# Fitting a minibinder to a CheW-like domain

This site on a CheW-like domain-containing protein from Oxalobacteraceae poses a mixed chemical problem. Its strands and loops display nonpolar side chains beside polar groups, so a binder has to cover greasy surface while compensating for the water it displaces.

Target sequence: MTSAAGDGKEREESGRRDPAARRTRLRLYQEQLLEKMQAARTGAGGNAGQLGLAIGATRYLVDLLEVGEIVSPAPLTVVPLTQPWYLGLANVRGSLLGVIDLARYLGEEASPDGPATPRLVVFAPHLGFNCALLASNVHGLRQAGAMERVGDVLRDADGNTWTPLSLAELVREERFLRVAG

Starting binder sequence: SEEERLRRELEAMRRIAELLLEIYGDDGSEDIEMLRRMLRDAYYIARNGSPEEQREFLREFVELIIRIIQRFRR

The predicted pose of the binder on its target:
């Protein structure tokens, strides 16, 4: 018996669909991830680091070990009857990948204000899902250990804030898995 | 119209199924065999099915397509 059945039957209380309430739950996961990233910083000088990327107006840090490859987007094939955040299919080296609008998934604005160089950030194969994020920009390798913790985010030397994101946790969310419908 | 929307959706699903079979057609799994059956049925349902039959078929079709995309690797 999975916890999803019990969790799904708890009346998905009114706050679950509220974007603000949804962000609050994600903050708990992000605090946990930030703790892990900072702990790795203190324990390993050879840490692989994180990929910095922008989706909409938000900058994210993703463990580089969760990233497979970064490619230029090609036209997407829309799949009818899927969630609005499931943008469609991209063919990457002969494999079909589902492309995810993370900002819409999280209830945030997807549109960047300035120039963007869009990229598909493909999930590492060990995550077990054929998915990619559509990023507005990829900012390259970052080191969370070199950043200052400010509440729930990290701040770099230039004053930019970065939100930690776990692709491993994302692919375990029941809502993420429920693409149809 | 709803009829035009259902027709377009069935056509899109058929095209996606054909693409998946091009990529994974050598796989002997039950999901791929079911995809072949649904692709054949999609043509019939598009021409002969009621809107309710088309909606039911589409729901099953998308669920299978997503299951295959999410889990199969080339």
């Amino acid at each position: 018996m999975t916890s999803a059945a019990g969790d799904g039957k708890e009346r998905e209380e009114s706050g679950r669909r509220d974007p603000a309430a949804r962000r609050t739950r994600l903050r708990l996961y992000q605090e946990q991830l930030l703790e892990k990233m900072q702990a790795a910083r203190t324990g390993a000088g050879g840490n692989a680091g994180q990929l910095g990327l922008a989706i909409g107006a938000t900058r994210y840090l993703v463990d580089l070990l969760e990233v497979g490859e970064i490619v230029s987007p090609a036209p997407l094939t829309v799949v009818p009857l899927t969630q609005p955040w499931y943008l469609g299919l991209a063919n990457v080296r002969g494999s079909l990948l589902g492309v995810i609008d993370l900002a819409r998934y999280l209830g945030e604005e997807a549109s960047p204000d300035g120039p963007a160089t869009p990229r598909l950030v493909v999930f590492a194969p060990h995550l077990g899902f054929n998915c990619a994020l559509l990023a507005s920009n990829v900012h390259g390798l970052r080191q969370a250990g070199a950043m200052e913790r400010v509440g729930d985010v990290l701040r770099d030397a230039d004053g930019n804030t970065w939100t930690p994101l776990s692709l491993a946790e994302l692919v375990r969310e029941e809502r993420f898995l429920r693409v149809a419908g | 119209s709803e009829e035009e929307r259902l027709r377009r959706e069935l056509e899109a699903m058929r095209r996606i199924a054909e693409l998946l079979l091009e990529i994974y057609g050598d796989d002997g799994s039950e999901d791929i065999e079911m995809l072949r059956r649904m692709l054949r049925d999609a043509y019939y349902i598009a021409r002969n099915g009621s809107p309710e039959e088309q909606r039911e078929f589409l729901r099953e079709f998308v669920e299978l397509i997503i299951r295959i995309i999410q889990r199969f690797r080339r």

All structures and binding effects described here are computed, not measured. Each mutant is compared with the parent sequence, the best design so far. Mutations are always in the 74-residue helical binder, and every residue numbered above 74 belongs to the target.

## The P80–L81 loop and the binder's tail

Problem: E9 rests against target P80, and R74 against G94. What follows from E to I at position 9 together with R to D at position 74?

Solution: The pair is computed to be strongly unfavorable. I9 reaches P80 and L81, but D74 has no stable contact, L58 leaves L81, and R73 loses its hydrogen bond to the P125 backbone. Charge reversal may unsettle the tail, though either mutation could be responsible.

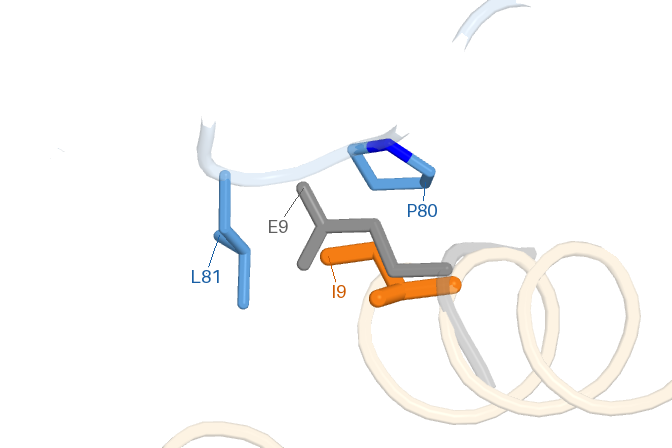
E to I at position 9 near P80 and L81, with the old side chain gray, the new one orange and target residues blue. Throughout, dashed lines are the polar contacts of just the one model drawn; only those that persist from model to model count as bonds in the text.

Problem: L58, in helix 3, lies against target L81. How does L to I at position 58 fare?

Solution: This mutant is computed to be unfavorable. I58 still meets L81, so the contacts do not explain the result. Branching next to the backbone may suit the helix less well.

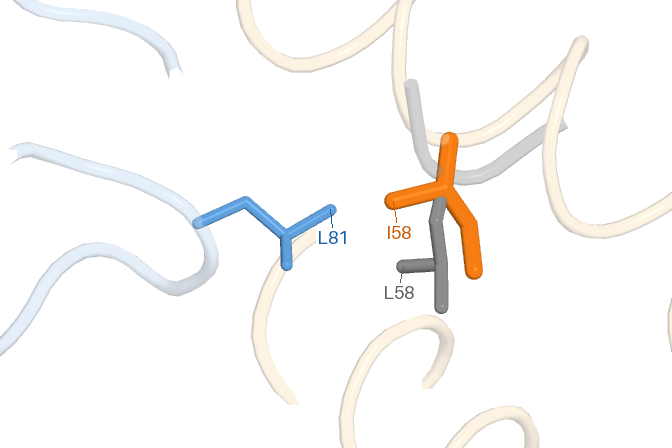
L to I at position 58, beside target L81.

## The face of helix 3

Problem: I69 touches target L89 and hydrogen-bonds through its backbone to N130. What does I to F at position 69 do?

Solution: The change is computed to be strongly unfavorable. The binder can no longer be placed reliably, perhaps because the ring is too large for the space beside L89.

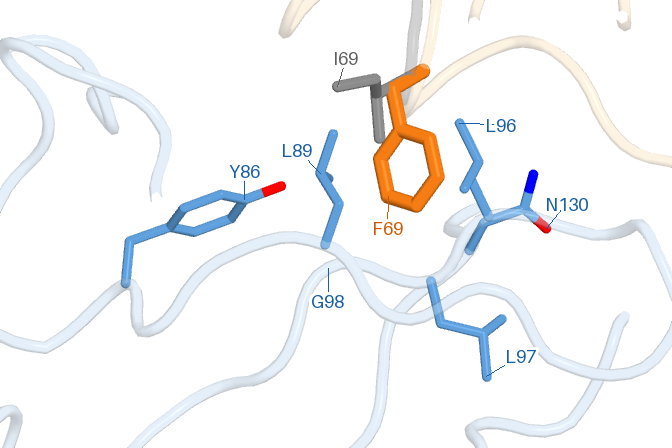
I to F at position 69, with target L89, L96 and N130.

Problem: V62 contacts target L81 and A180. What about V to F at position 62?

Solution: Phenylalanine here is computed to be highly unfavorable. No dependable bound arrangement emerges, and the extra bulk plausibly keeps helix 3 from seating.

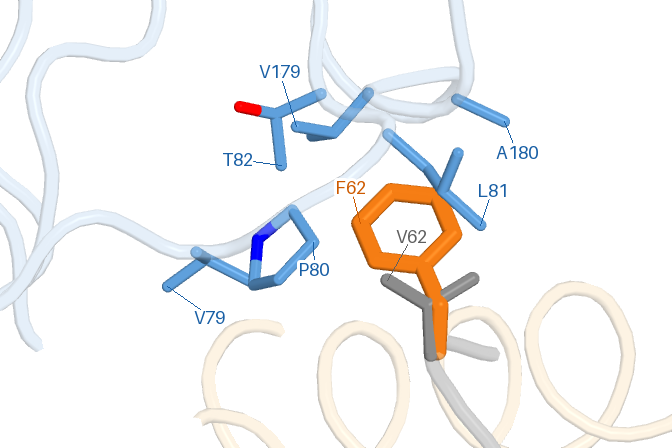
V to F at position 62, near target L81, V179 and A180.

## Helix 1 and the tail

Problem: Y24, in helix 1, only grazes target L96. What is the effect of Y to F at position 24?

Solution: Removing the hydroxyl is computed to be strongly unfavorable. F24 holds no lasting contact, although M13 gains V79. The hydroxyl may have a polar role that tyrosine's light contact does not reveal.

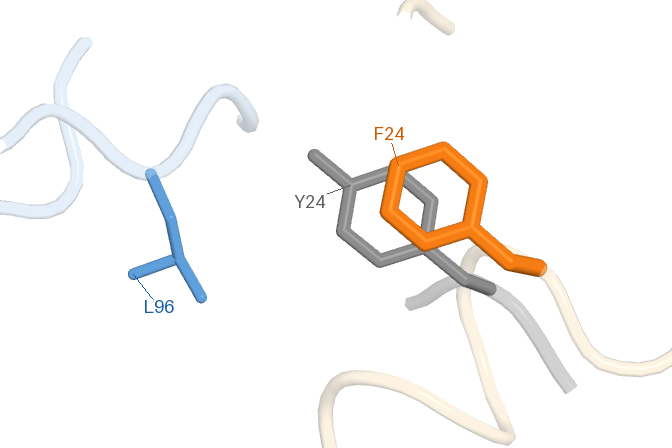
Y to F at position 24, beside target L96.

Problem: R73 leans on target P125 and hydrogen-bonds to its backbone. How does R to M at position 73 compare?

Solution: It is computed to be very unfavorable. M73 merely brushes G128, F129 and N130, while I66 loses T82. Methionine cannot donate arginine's side-chain hydrogen bond, which probably loosens the tail.

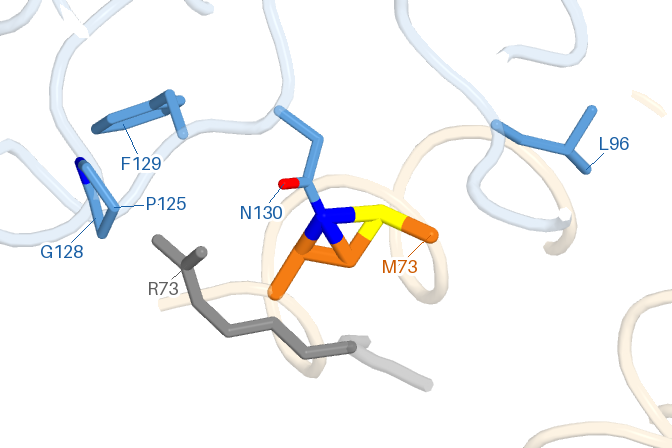
R to M at position 73, with target P125, G128, F129 and N130.

Problem: A12 sits against target P80. What comes of A to I at position 12?

Solution: The mutation is computed to be about neutral, and the parent sequence stays. I12 skims T77 and V78. M13 gains V79, V62 gains P80, I16 trades V79 for L89, and I23 loses L96, changes that may cancel.

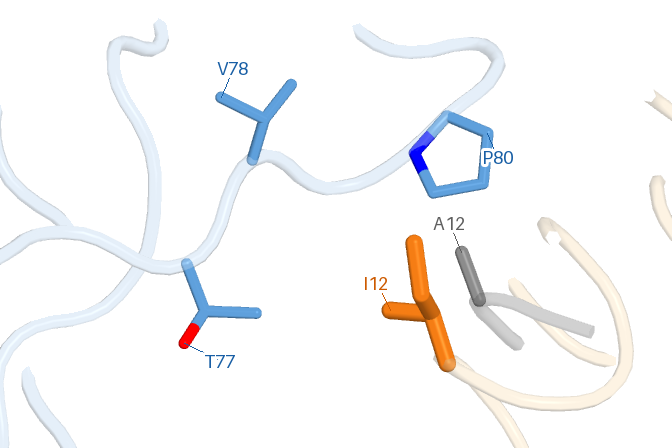
A to I at position 12, near target T77, V78 and P80.

## The L89 and L96 strands

Problem: I69 has its side chain on target L89 and its backbone bonded to N130. What happens with I to V at position 69?

Solution: Valine is computed to be favorable, and this mutant becomes the parent sequence. Both interactions persist with one carbon fewer, suggesting an easier fit in a tight nonpolar space.

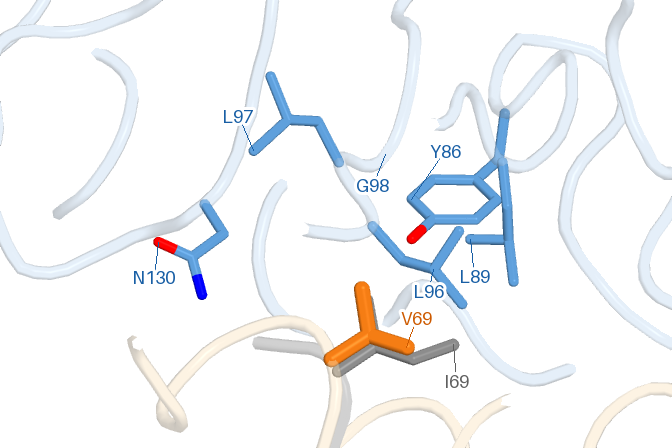
I to V at position 69, with target L89, L96 and N130.

Problem: Y24 still makes only glancing contact with target L96. How does Y to I at position 24 turn out?

Solution: The replacement is computed to be strongly unfavorable. I24 finds no steady partner, and R73 stops resting on P125. Like phenylalanine, isoleucine lacks the hydroxyl, so nonpolar bulk alone seems insufficient.

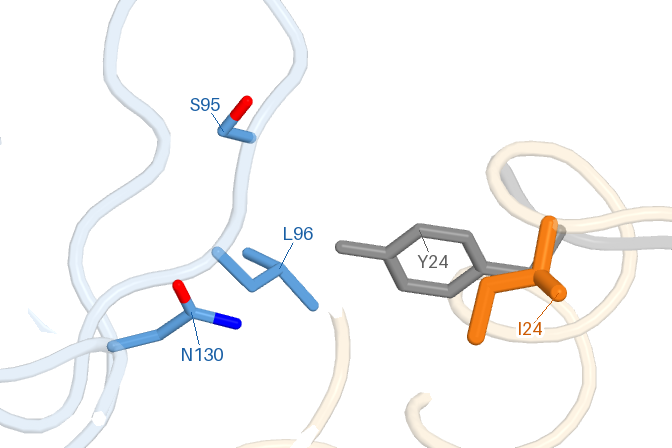
Y to I at position 24, near target S95, L96 and N130.

Problem: V69 touches target L89, R73 touches P125, and both hydrogen-bond to N130. What results from V to P at position 69 plus R to G at position 73?

Solution: Together they are computed to be unfavorable. P69 keeps valine's contacts and adds L96, and Y24 gains a hydrogen bond to the L96 backbone, but G73 hardly reaches S95 and N130. Losing arginine, straining the helix with proline, or both could outweigh the gains.

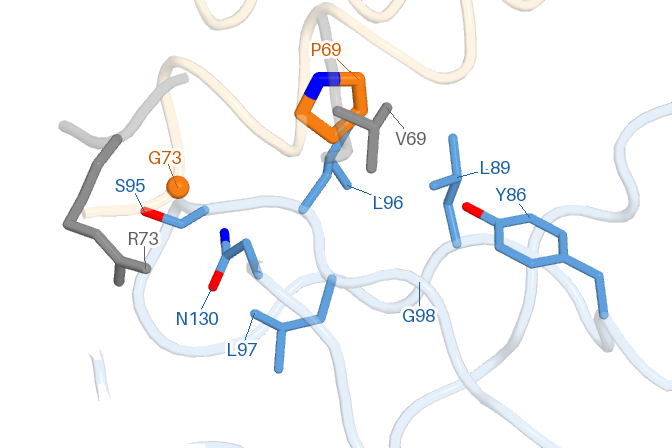
V to P at position 69 and R to G at position 73, with target L89, S95, L96 and N130.

## Around the F129–N130 loop

Problem: Y24 brushes target L96, while R71 lies on F129. What do Y to D at position 24 and R to L at position 71 produce?

Solution: This combination is computed to be unfavorable. L71 keeps F129 and D24 has no stable contact. The binder shifts, with A12 leaving P80 and I23 leaving L96 as other contacts form. Losing tyrosine is a plausible cause, though it is not isolated here.

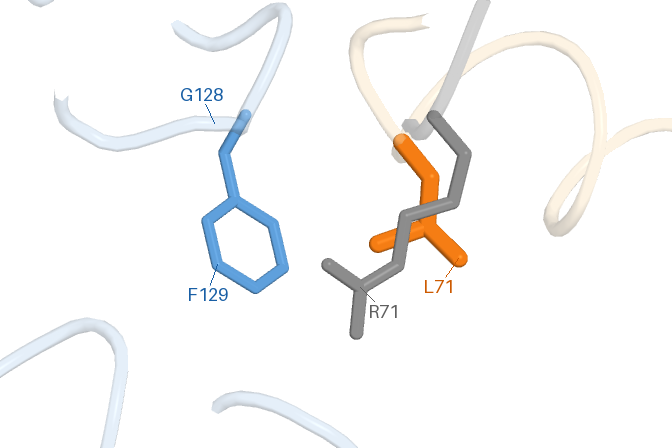
R to L at position 71 near target G128 and F129, with the old binder overlaid on the new pose.

Problem: E9 meets target P80, and Q70 touches F129 and shares a backbone-to-backbone hydrogen bond with N130. How do E to D at position 9 and Q to R at position 70 fare?

Solution: Their net effect is computed to be roughly neutral, and neither is kept. Both positions retain their contacts, and R70 adds packing against L177 and hydrogen bonds to the F176 and L177 backbones. V62, however, loses L81 and A180, possibly offsetting those additions.

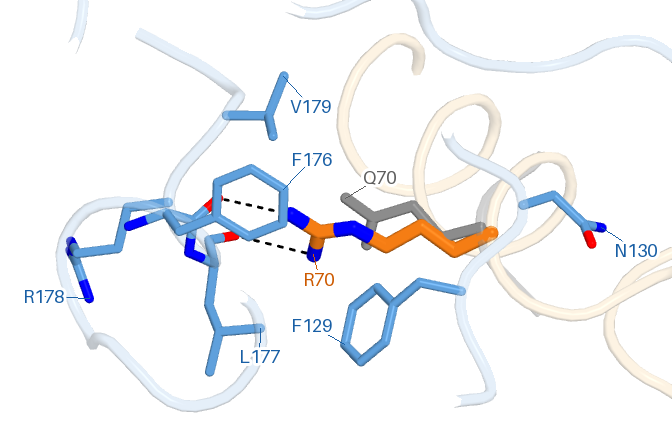
Q to R at position 70, with target F129, N130, F176 and L177.

Problem: The F72 backbone hydrogen-bonds to target N130, and R74 now skims G94 and S95. What follows from F to N at position 72 with R to S at position 74?

Solution: The mutant is computed to be essentially equivalent to the parent sequence, which stays. N72 touches P125 and G128 and bonds to the P125 backbone, while S74 has no lasting contact. Y24 bonds to the L96 backbone, but R73 loses its P125 packing and N130 bond. The tail seems to exchange one grip for another.

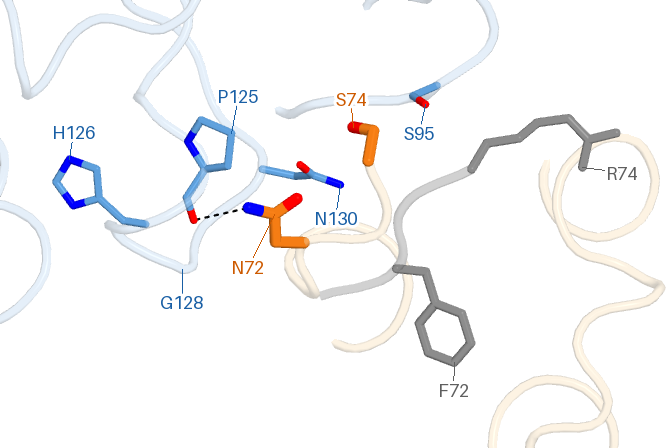
F to N at position 72 and R to S at position 74 near target S95, P125 and N130, with the old binder overlaid on the new pose.

## Across helices 1 and 3

Problem: M13 rests on target P80, and the F72 backbone bonds to N130. What about M to Y at position 13 with F to T at position 72?

Solution: These mutations are computed to be strongly unfavorable together. Y13 spans V79, P80 and L81 and bonds to the P80 backbone, and T72 meets G128 and F129. Yet packing is lost between E9 and P80, I66 and T82, and R73 and P125. Either mutation may displace more useful contacts than it makes.

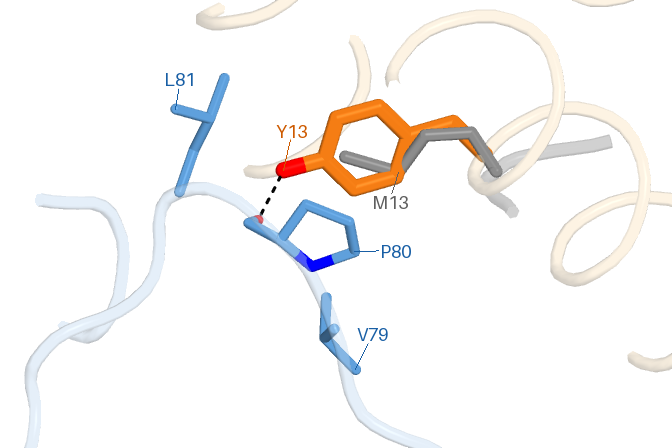
M to Y at position 13, beside target V79, P80 and L81.

Problem: V69 sits against target L89, its backbone bonded to N130. What does V to E at position 69 do?

Solution: Glutamate is computed to be highly unfavorable. The binder has no trustworthy placement, probably because burying a charge among nonpolar residues is costly.

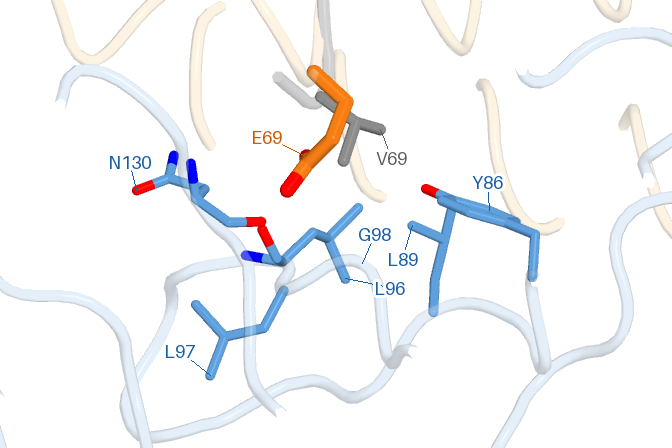
V to E at position 69, with target L89, L96 and N130.

Problem: L58 contacts target L81, and R71 contacts F129. What is the effect of L to A at position 58 with R to K at position 71?

Solution: The pair is computed to be favorable, and both mutations enter the parent sequence. A58 only grazes L81, K71 only brushes N130, and V62 loses A180, so the contacts do not explain the gain. Alanine's preference for helices might help, but neither mutation can be credited alone.

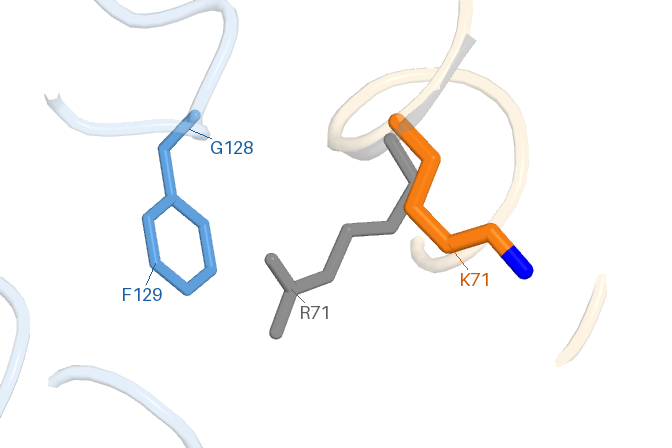
R to K at position 71, near target G128 and F129.

## The whole interface

The best design overall carries A58, V69 and K71 and is predicted, with a confidently modelled interface, to bind better than the start.

Final sequence: SEEERLRRELEAMRRIAELLLEIYGDDGSEDIEMLRRMLRDAYYIARNGSPEEQREFAREFVELIIRIVQKFRR

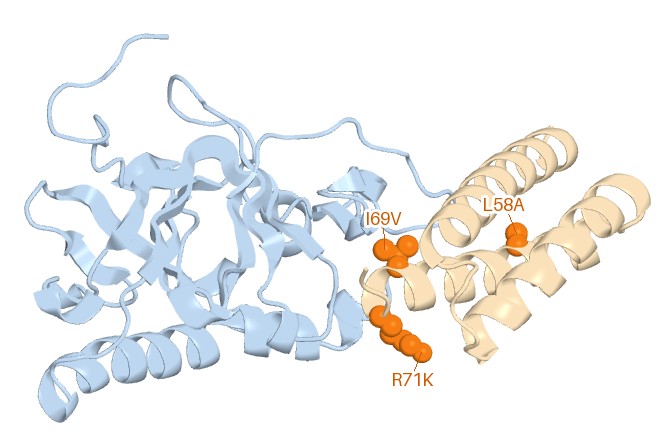
The final complex, with the target pale blue, the binder pale orange and side chains that differ from the start as orange spheres.

The predictions favor two largely nonpolar helical faces. On helix 1, E9, A12 and M13 surround target P80, I16 covers T77 and V79, and L19, L20 and I23 meet L96. On helix 3, V62 meets L81, I66 covers T82, Y86 and V179, and a compact valine at position 69 fits against L89.

They also favor polar anchoring, with backbone hydrogen bonds from positions 69, 70 and 72 to target N130 and an arginine at 73 reaching the P125 backbone. Tyrosine is preferred at 24 despite its light contact. The predictions argue against phenylalanine at 62 or 69, glutamate at 69, isoleucine at 58, and choosing a mutation simply because it adds contacts.